# Editing a nanobody against an antibiotic biosynthesis monooxygenase

A tryptophan juts from a helix of this target, an antibiotic biosynthesis monooxygenase from Cytophagales. Around it, hydrophobic side chains mingle with lysines and glutamates. All structures and outcomes here are computational predictions, and none comes from an assay.

Target sequence: MSIQVFTVASLEAKEGKLEELKQILVGLAEKTRQEKGNIEYLIIEDPSKPHSLFSIEKWENEEAESKHWKTPHLKDTLAKAEGLLAGEPTMHINKGNLLF

Starting nanobody: QVQLQESGGGLVAAGGSLRLSCAASGNIIRNYAMGWYRQAPGKERELVASILSPDLTNYADSVKGRFTISRDNAKNTVYLAMASLKPEDTAVYYCAALSRYWFVLGLGTPSSVKYWGQGTQVTVSS

This is the structural model for those sequences.
């Protein structure tokens, strides 16, 4: 079994910017799912955190996840998001074997 | 306790080498891009090198070809191997953690840094 990568990221929108941030993150997800080695790329919202959006990601291996950070679509998305974010995004990355 | 702690600084002759180490908490190493900054007397703190992964690194033009940044995630440590040292490299060197997002955008100014180390002095003598 290869070591898979599981990521949860949190992004908080500035006042009045949530819908714009949502649109650009959904676009990112659509392109990211076309990358070799992306298994899952979800964008979700939590009603109890009304200004935040979250990504839930699964990557086949470390190489695939590393290559994602070099893609033009990620860089372009982050450039558009910079003015929409209330602060630094956070992320938690875990690497391991899926147990079920 | 401190989240980033540098070691390996000291006095070295011009043309010499040093290797700086930065001990980091495991959650910092996992979730952030890492970097080294330096501040010479009377100057602003400047980015020296930063790293997200072995093939995603940035270097200041003044150190390219002489310095190498690396990270060992199993040991929660970031390194700066400095070779061909010049008196102009004399500074306090700081380990730093910055958002992966700011790293990708090339935002390496000191205001982009989330966590700073305490600094270690490097002095290069003629």
């Amino acid at each position: 079994m290869s070591i898979q990568v599981f990521t949860v990221a949190s992004l908080e929108a500035k006042e009045g910017k949530l819908e714009e941030l949502k649109q650009i993150l959904v676009g990112l997800a659509e392109k990211t799912r076309q990358e070799k080695g992306n298994i899952e790329y979800l964008i979700i919202e939590d009603p109890s955190k009304p200004h935040s959006l979250f990504s839930i990601e699964k990557w086949e291996n470390e190489e695939a996840e590393s290559k994602h950070w070099k893609t033009p679509h990620l860089k372009d998305t982050l450039a558009k998001a910079e003015g929409l974010l209330a602060g630094e995004p956070t992320m938690h990355i875990n690497k391991g074997n899926l147990l079920f | 306790q401190v989240q980033l702690q540098e070691s390996g600084g000291g006095l070295v002759a011009a043309g010499g080498s040093l290797r700086l180490s930065c001990a980091a908490s495991g959650n910092i190493i996992r979730n952030y891009a890492m970097g080294w900054y330096r501040q010479a007397p009377g100057k602003e703190r400047e980015l020296v090198a930063s790293i997200l992964s072995p093939d995603l690194t940035n270097y200041a033009d003044s150190v390219k070809g002489r310095f190498t940044i690396s990270r060992d995630n199993a040991k929660n440590t970031v390194y700066l191997a400095m070779a061909s040292l010049k008196p102009e490299d004399t500074a306090v060197y700081y380990c730093a953690a910055l958002s992966r997002y700011w790293f990708v955008l090339g935002l390496g100014t000191p205001s982009s840094v989330k966590y700073w180390g305490q600094g270690t002095q490097v002095t290069v003598s003629s």

Numbering runs sequentially along each chain, without an antibody scheme. The binder's CDR1 loop initially meets the target strand carrying Met91 and Ile93, while CDR2 meets helical Ser66, Trp69 and Lys70. CDR3 spans Trp69, the helix from Lys75 to Glu82, and loop residues Glu88 and Pro89. Each variant is built on the best design so far and compared with it.

## R30I/L56F

Does R30I/L56F strengthen the binder's predicted hold on the target?

Result: Yes, predicted binding strengthens. In CDR1, Arg30 only grazes target Ile93, whereas Ile30 rests against Ile93 and Lys95. In CDR2, Leu56 touches target Trp69 and Lys70; Phe56 here touches only Lys70, and binder Asp55 gains a backbone hydrogen bond to that lysine. Neither edit can be credited alone. Both carry forward.

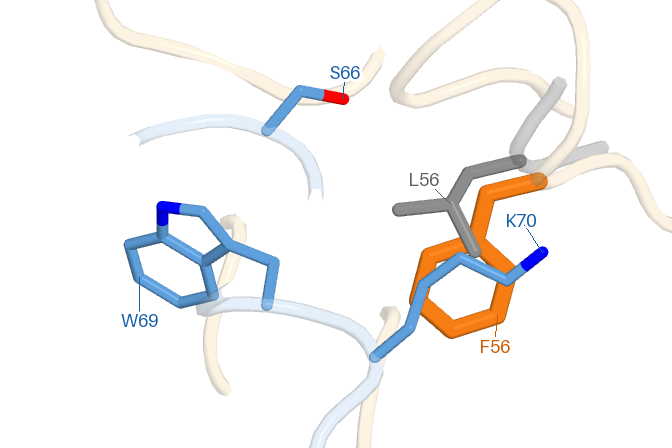
L56F beside target Ser66, Trp69 and Lys70, with the old side chain gray, the new one orange and target residues blue. These views use one predicted model apiece and draw its polar contacts as dashes; the text follows the consensus of the predictions, so the two can differ.

## L107K

True or false: L107K would cost the binder some predicted binding.

Result: False; it gains in the model. Leu107 in CDR3 hardly reaches target Glu82, but Lys107 lies against it and forms a salt bridge. Binder Trp102 also gains a hydrogen bond to target Glu88. A positive charge probably suits this acidic patch. The edit is kept.

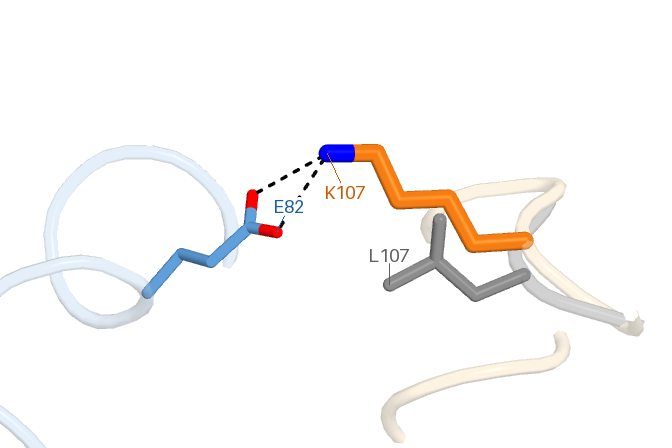
L107K beside target Glu82.

## I30V/Y101S

Is the binder predicted to bind better with I30V/Y101S?

Result: No, worse. Val30 keeps target Ile93 but loses Lys95. In CDR3, Tyr101 contacts target Leu78, Glu82, Leu85 and Pro89 and hydrogen-bonds to the Glu82 backbone; serine retains only Leu78. Uncovering this largely hydrophobic patch is a plausible cost, though the edits are not separated. Both are dropped.

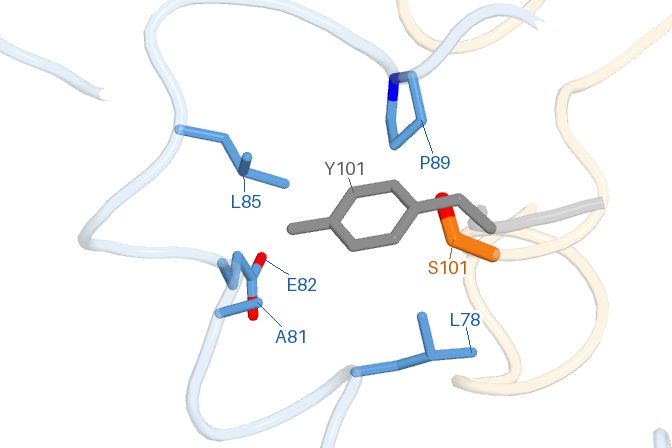
Y101S among target Leu78, Ala81, Glu82, Leu85 and Pro89.

## N31M/L105A

Does N31M/L105A tighten the modelled grip on the target?

Result: No, predicted binding gets much weaker. Met31 in CDR1 touches target His92 but lacks Asn31's hydrogen bond to the Ile93 backbone. In CDR3, Leu105 covers target Leu78 and Ala79, while alanine makes no lasting contact. Binder Tyr101 also slips away from target Glu82 and Leu85. Either edit could be responsible, and neither stays.

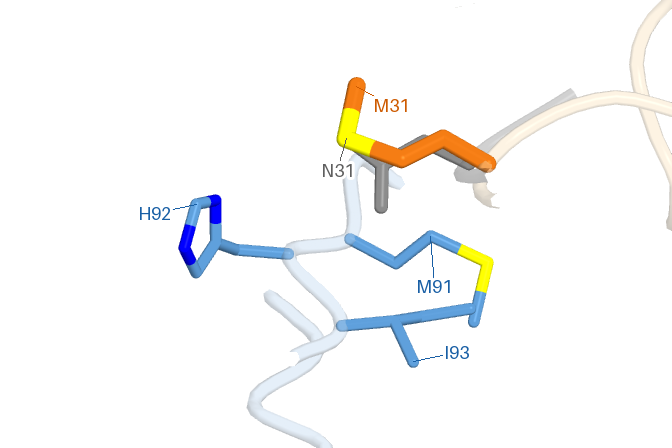
N31M beside target Met91, His92 and Ile93.

## L105Y/K114E

True or false: L105Y/K114E would reduce computed binding.

Result: True, and by a lot. Tyr105 keeps leucine's contacts and adds a hydrogen bond to target Glu82, although binder Tyr101 and Lys107 lose packing there. Further along CDR3, Lys114's salt bridge with target Glu88 gives way to neighboring negative charges. Repulsion is a likely cause, but the tyrosine may contribute. Both edits are discarded.

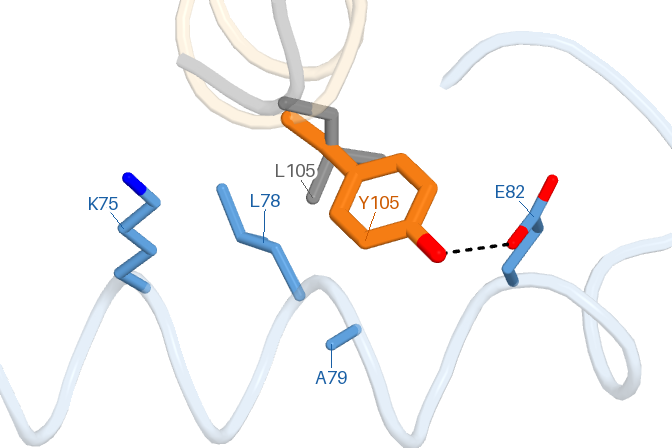
L105Y beside target Lys75, Leu78, Ala79 and Glu82.

## Y101D

Does the model have the binder binding better with Y101D?

Result: No, worse. Like serine, aspartate reaches only target Leu78, giving up Glu82, Leu85, Pro89 and the backbone hydrogen bond. This edit stands alone, so position 101 itself matters. A short, charged side chain is probably a poor cover for hydrophobic surface. Tyr101 stays.

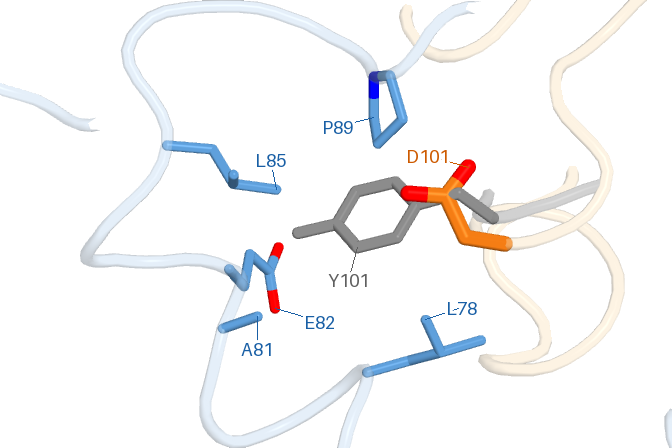
Y101D among target Leu78, Ala81, Glu82, Leu85 and Pro89.

## L52A

Does L52A strengthen the expected hold on the target?

Result: No, predicted binding weakens greatly. Leu52 in CDR2 leans on target Trp69, and alanine has no stable contact with the target. With no other contact changing, the likely explanation is lost hydrophobic packing against the tryptophan ring. Leu52 stays.

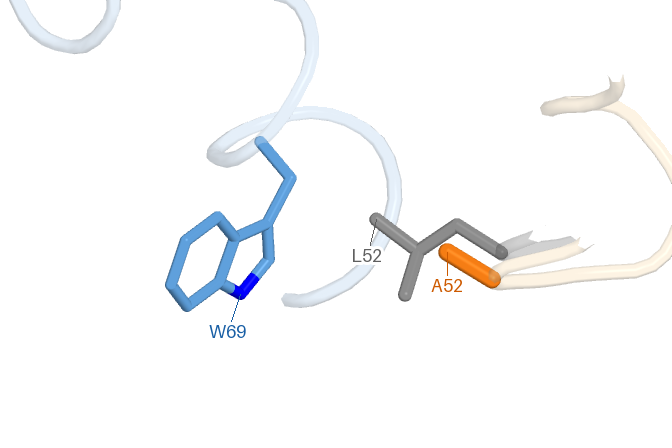
L52A beside target Trp69.

## V104Y

True or false: V104Y would cost the binder some modelled binding.

Result: True, much is lost. Val104 in CDR3 nestles among target Trp69, Lys75 and Leu78. Tyrosine keeps these, adds Leu74, and hydrogen-bonds to the Trp69 and Lys75 backbones. However, binder Tyr101 loses its hold on target Glu82, and Leu105 leaves target Ala79. The ring may displace its neighbors, outweighing its own new contacts. Val104 stays.

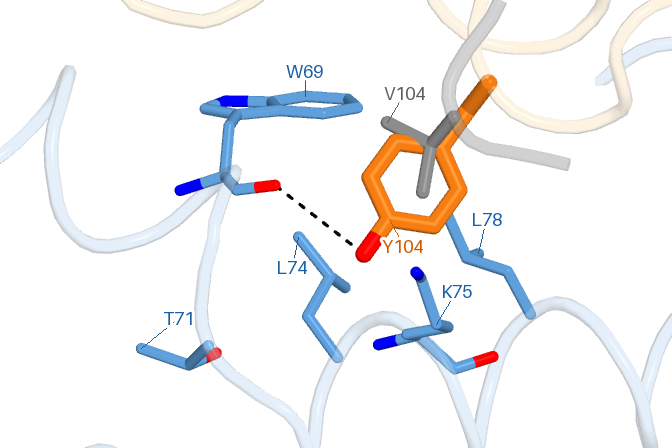
V104Y among target Trp69, Thr71, Leu74, Lys75 and Leu78.

## S112R

Is binding predicted to be better with S112R?

Result: Yes, better. Ser112 in CDR3 only brushes target Glu88, and arginine merely skims Glu82 and Glu88. Binder Trp102 gains contact with Glu82. These small changes do not fully explain the gain, though attraction between arginine and the glutamates may help even without a salt bridge. The edit carries forward.

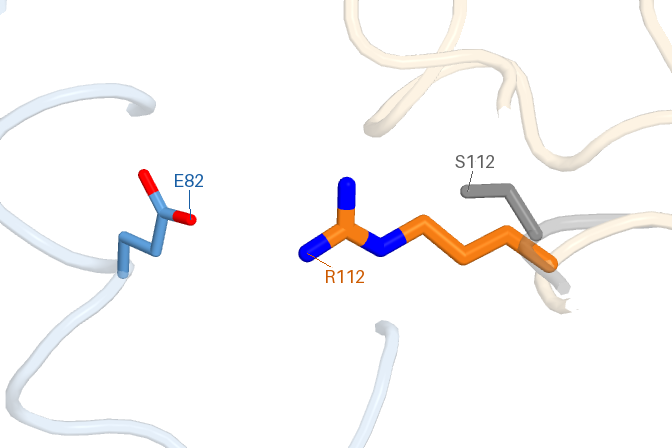
S112R near target Glu82.

## V104H

Does V104H strengthen the computed hold on the target?

Result: No, predicted binding gets weaker. Histidine keeps valine's partners and adds a hydrogen bond to the backbone of target Trp69. Yet binder Tyr101 again loses its hydrogen bond to target Glu82, while binder Ser99 and Trp102 lose packing with Glu88 and Glu82, respectively. As with tyrosine, a ring here seems to unsettle the loop. Val104 remains.

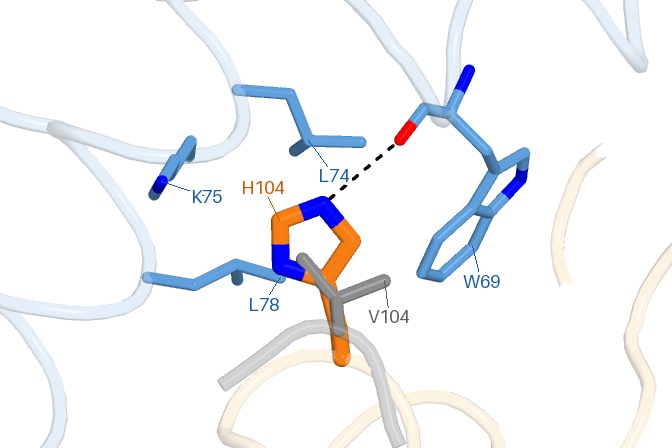
V104H among target Trp69, Leu74, Lys75 and Leu78.

## F56I/Y101H

True or false: F56I/Y101H would take away some predicted binding.

Result: True, the loss is large. Phe56 now touches both target Trp69 and Lys70; isoleucine keeps only Lys70, and binder Asp55 loses its backbone hydrogen bond there. His101 retains target Leu78 and Pro89 but gives up Glu82 and Leu85. Both regions lose contacts, so the blame cannot be assigned. Neither edit is kept.

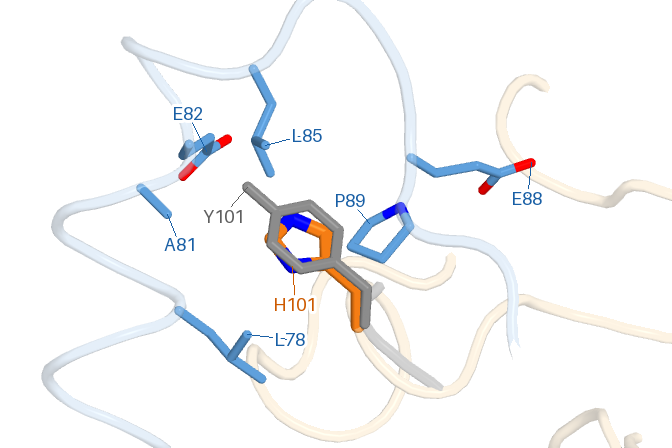
Y101H among target Leu78, Ala81, Glu82, Leu85, Glu88 and Pro89.

## I30S

Is the binder expected to bind better with I30S?

Result: No, about the same. Serine gives up isoleucine's contact with target Lys95 and scarcely reaches Ile93. Meanwhile, binder Asn31 gains packing and a hydrogen bond to the backbone at target Met91, which may compensate. Position 30 appears forgiving. Ile30 stays.

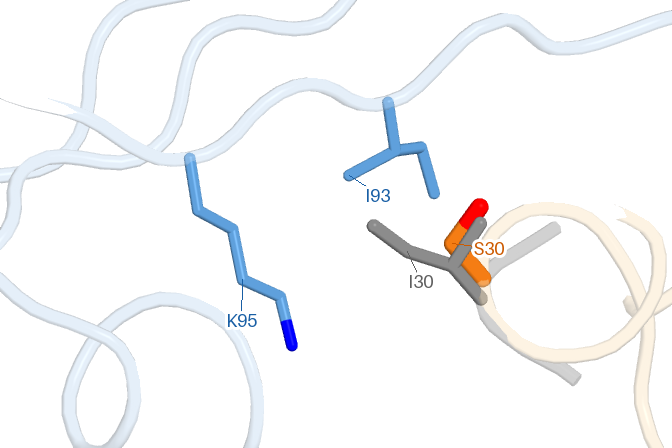
I30S beside target Ile93 and Lys95.

## L105I

Does L105I firm up the modelled hold on the target?

Result: No, predicted binding stays roughly where it was. Isoleucine covers target Leu78 and Ala79 just as leucine does. The two share size and hydrophobicity, so their different branching seems unimportant here. Leu105 stays.

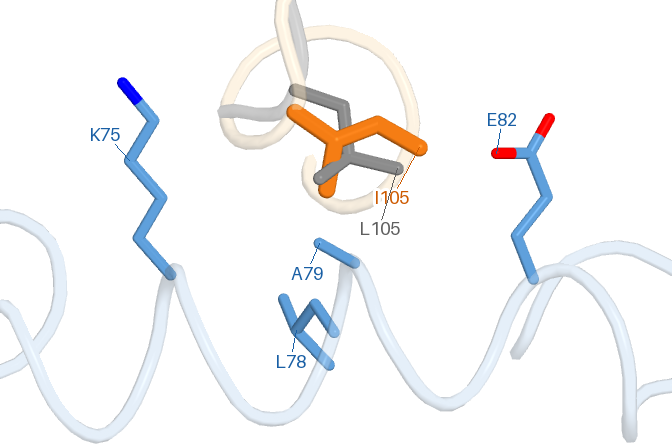
L105I beside target Lys75, Leu78, Ala79 and Glu82.

## Y101L

True or false: Y101L would cost the binder some computed binding.

Result: False; predicted binding is retained. Leucine keeps target Leu78 and Pro89 but loses Leu85 and Glu82, hydrogen bond included. Binder Asn31 gains contacts with target Met91, and Leu105 with target Glu82. Since serine and aspartate both appear in weaker variants, hydrophobic bulk probably matters more than the hydrogen bond. That bond's loss is therefore unlikely to explain the position 104 results alone. Tyr101 remains.

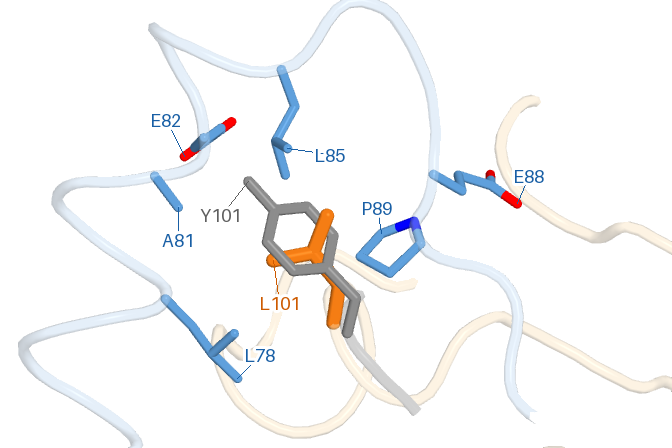
Y101L among target Leu78, Ala81, Glu82, Leu85, Glu88 and Pro89.

## L105Q

Does the binder bind better in the model with L105Q?

Result: No, worse. Glutamine keeps leucine's contact with target Leu78 but loses Ala79. It is similar in size but polar, which, alongside the isoleucine result, suggests that this helix face prefers a hydrophobic partner. The edit is dropped.

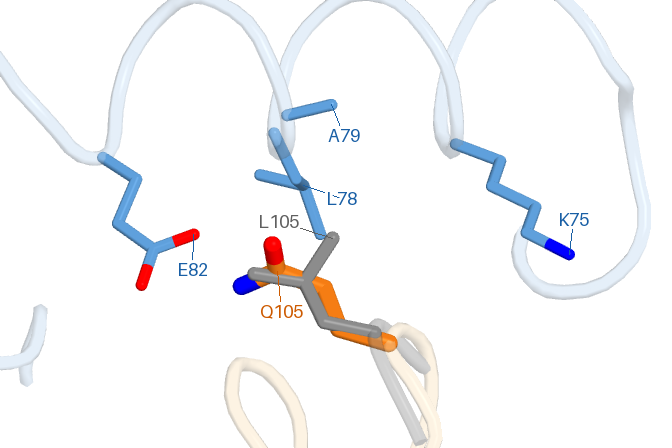
L105Q beside target Lys75, Leu78, Ala79 and Glu82.

## I30M

Does I30M strengthen the predicted hold on the target?

Result: No, modelled binding is about unchanged. Methionine lies against target Ile93 and Lys95 as isoleucine does. Together with the serine result, this suggests that the position asks little of its side chain. Ile30 stays.

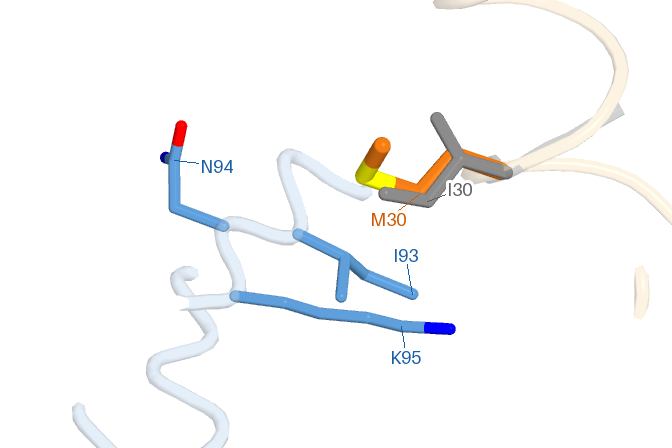
I30M beside target Ile93, Asn94 and Lys95.

## The resulting design

The best design overall carries R30I/L56F/L107K/S112R. It is predicted to bind far better than the starting nanobody, and its interface is modelled with confidence.

Final sequence: QVQLQESGGGLVAAGGSLRLSCAASGNIIINYAMGWYRQAPGKERELVASILSPDFTNYADSVKGRFTISRDNAKNTVYLAMASLKPEDTAVYYCAALSRYWFVLGKGTPSRVKYWGQGTQVTVSS

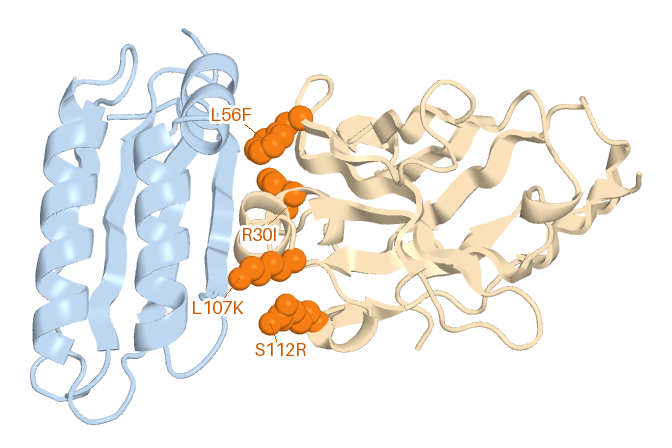
The final complex, with the target pale blue, the binder pale orange and side chains that differ from the start as orange spheres.

## What this target wants

The predictions favor hydrophobic cover over target Trp69 and Leu78. On the binder, that means leucine at 52, compact valine at 104, tyrosine or leucine at 101, and leucine or isoleucine at 105. They also favor positive charge near target Glu82 and Glu88, supplied by binder Lys107 and Arg112.

Binder Phe56, Asn31 and Lys114 look worth keeping, although each changes only alongside another edit. Binder Asp55 and Arg100 form salt bridges with target Lys70 and Glu65, respectively, but go untested. Position 30 accepts isoleucine, methionine or serine.

The predictions disfavor shrinking position 52, placing rings at 104, and putting small polar residues at 101 or glutamine at 105. Negative charge near target Glu88 is probably best avoided too. An added hydrogen bond does not guarantee a predicted gain, particularly when neighboring residues lose their own contacts.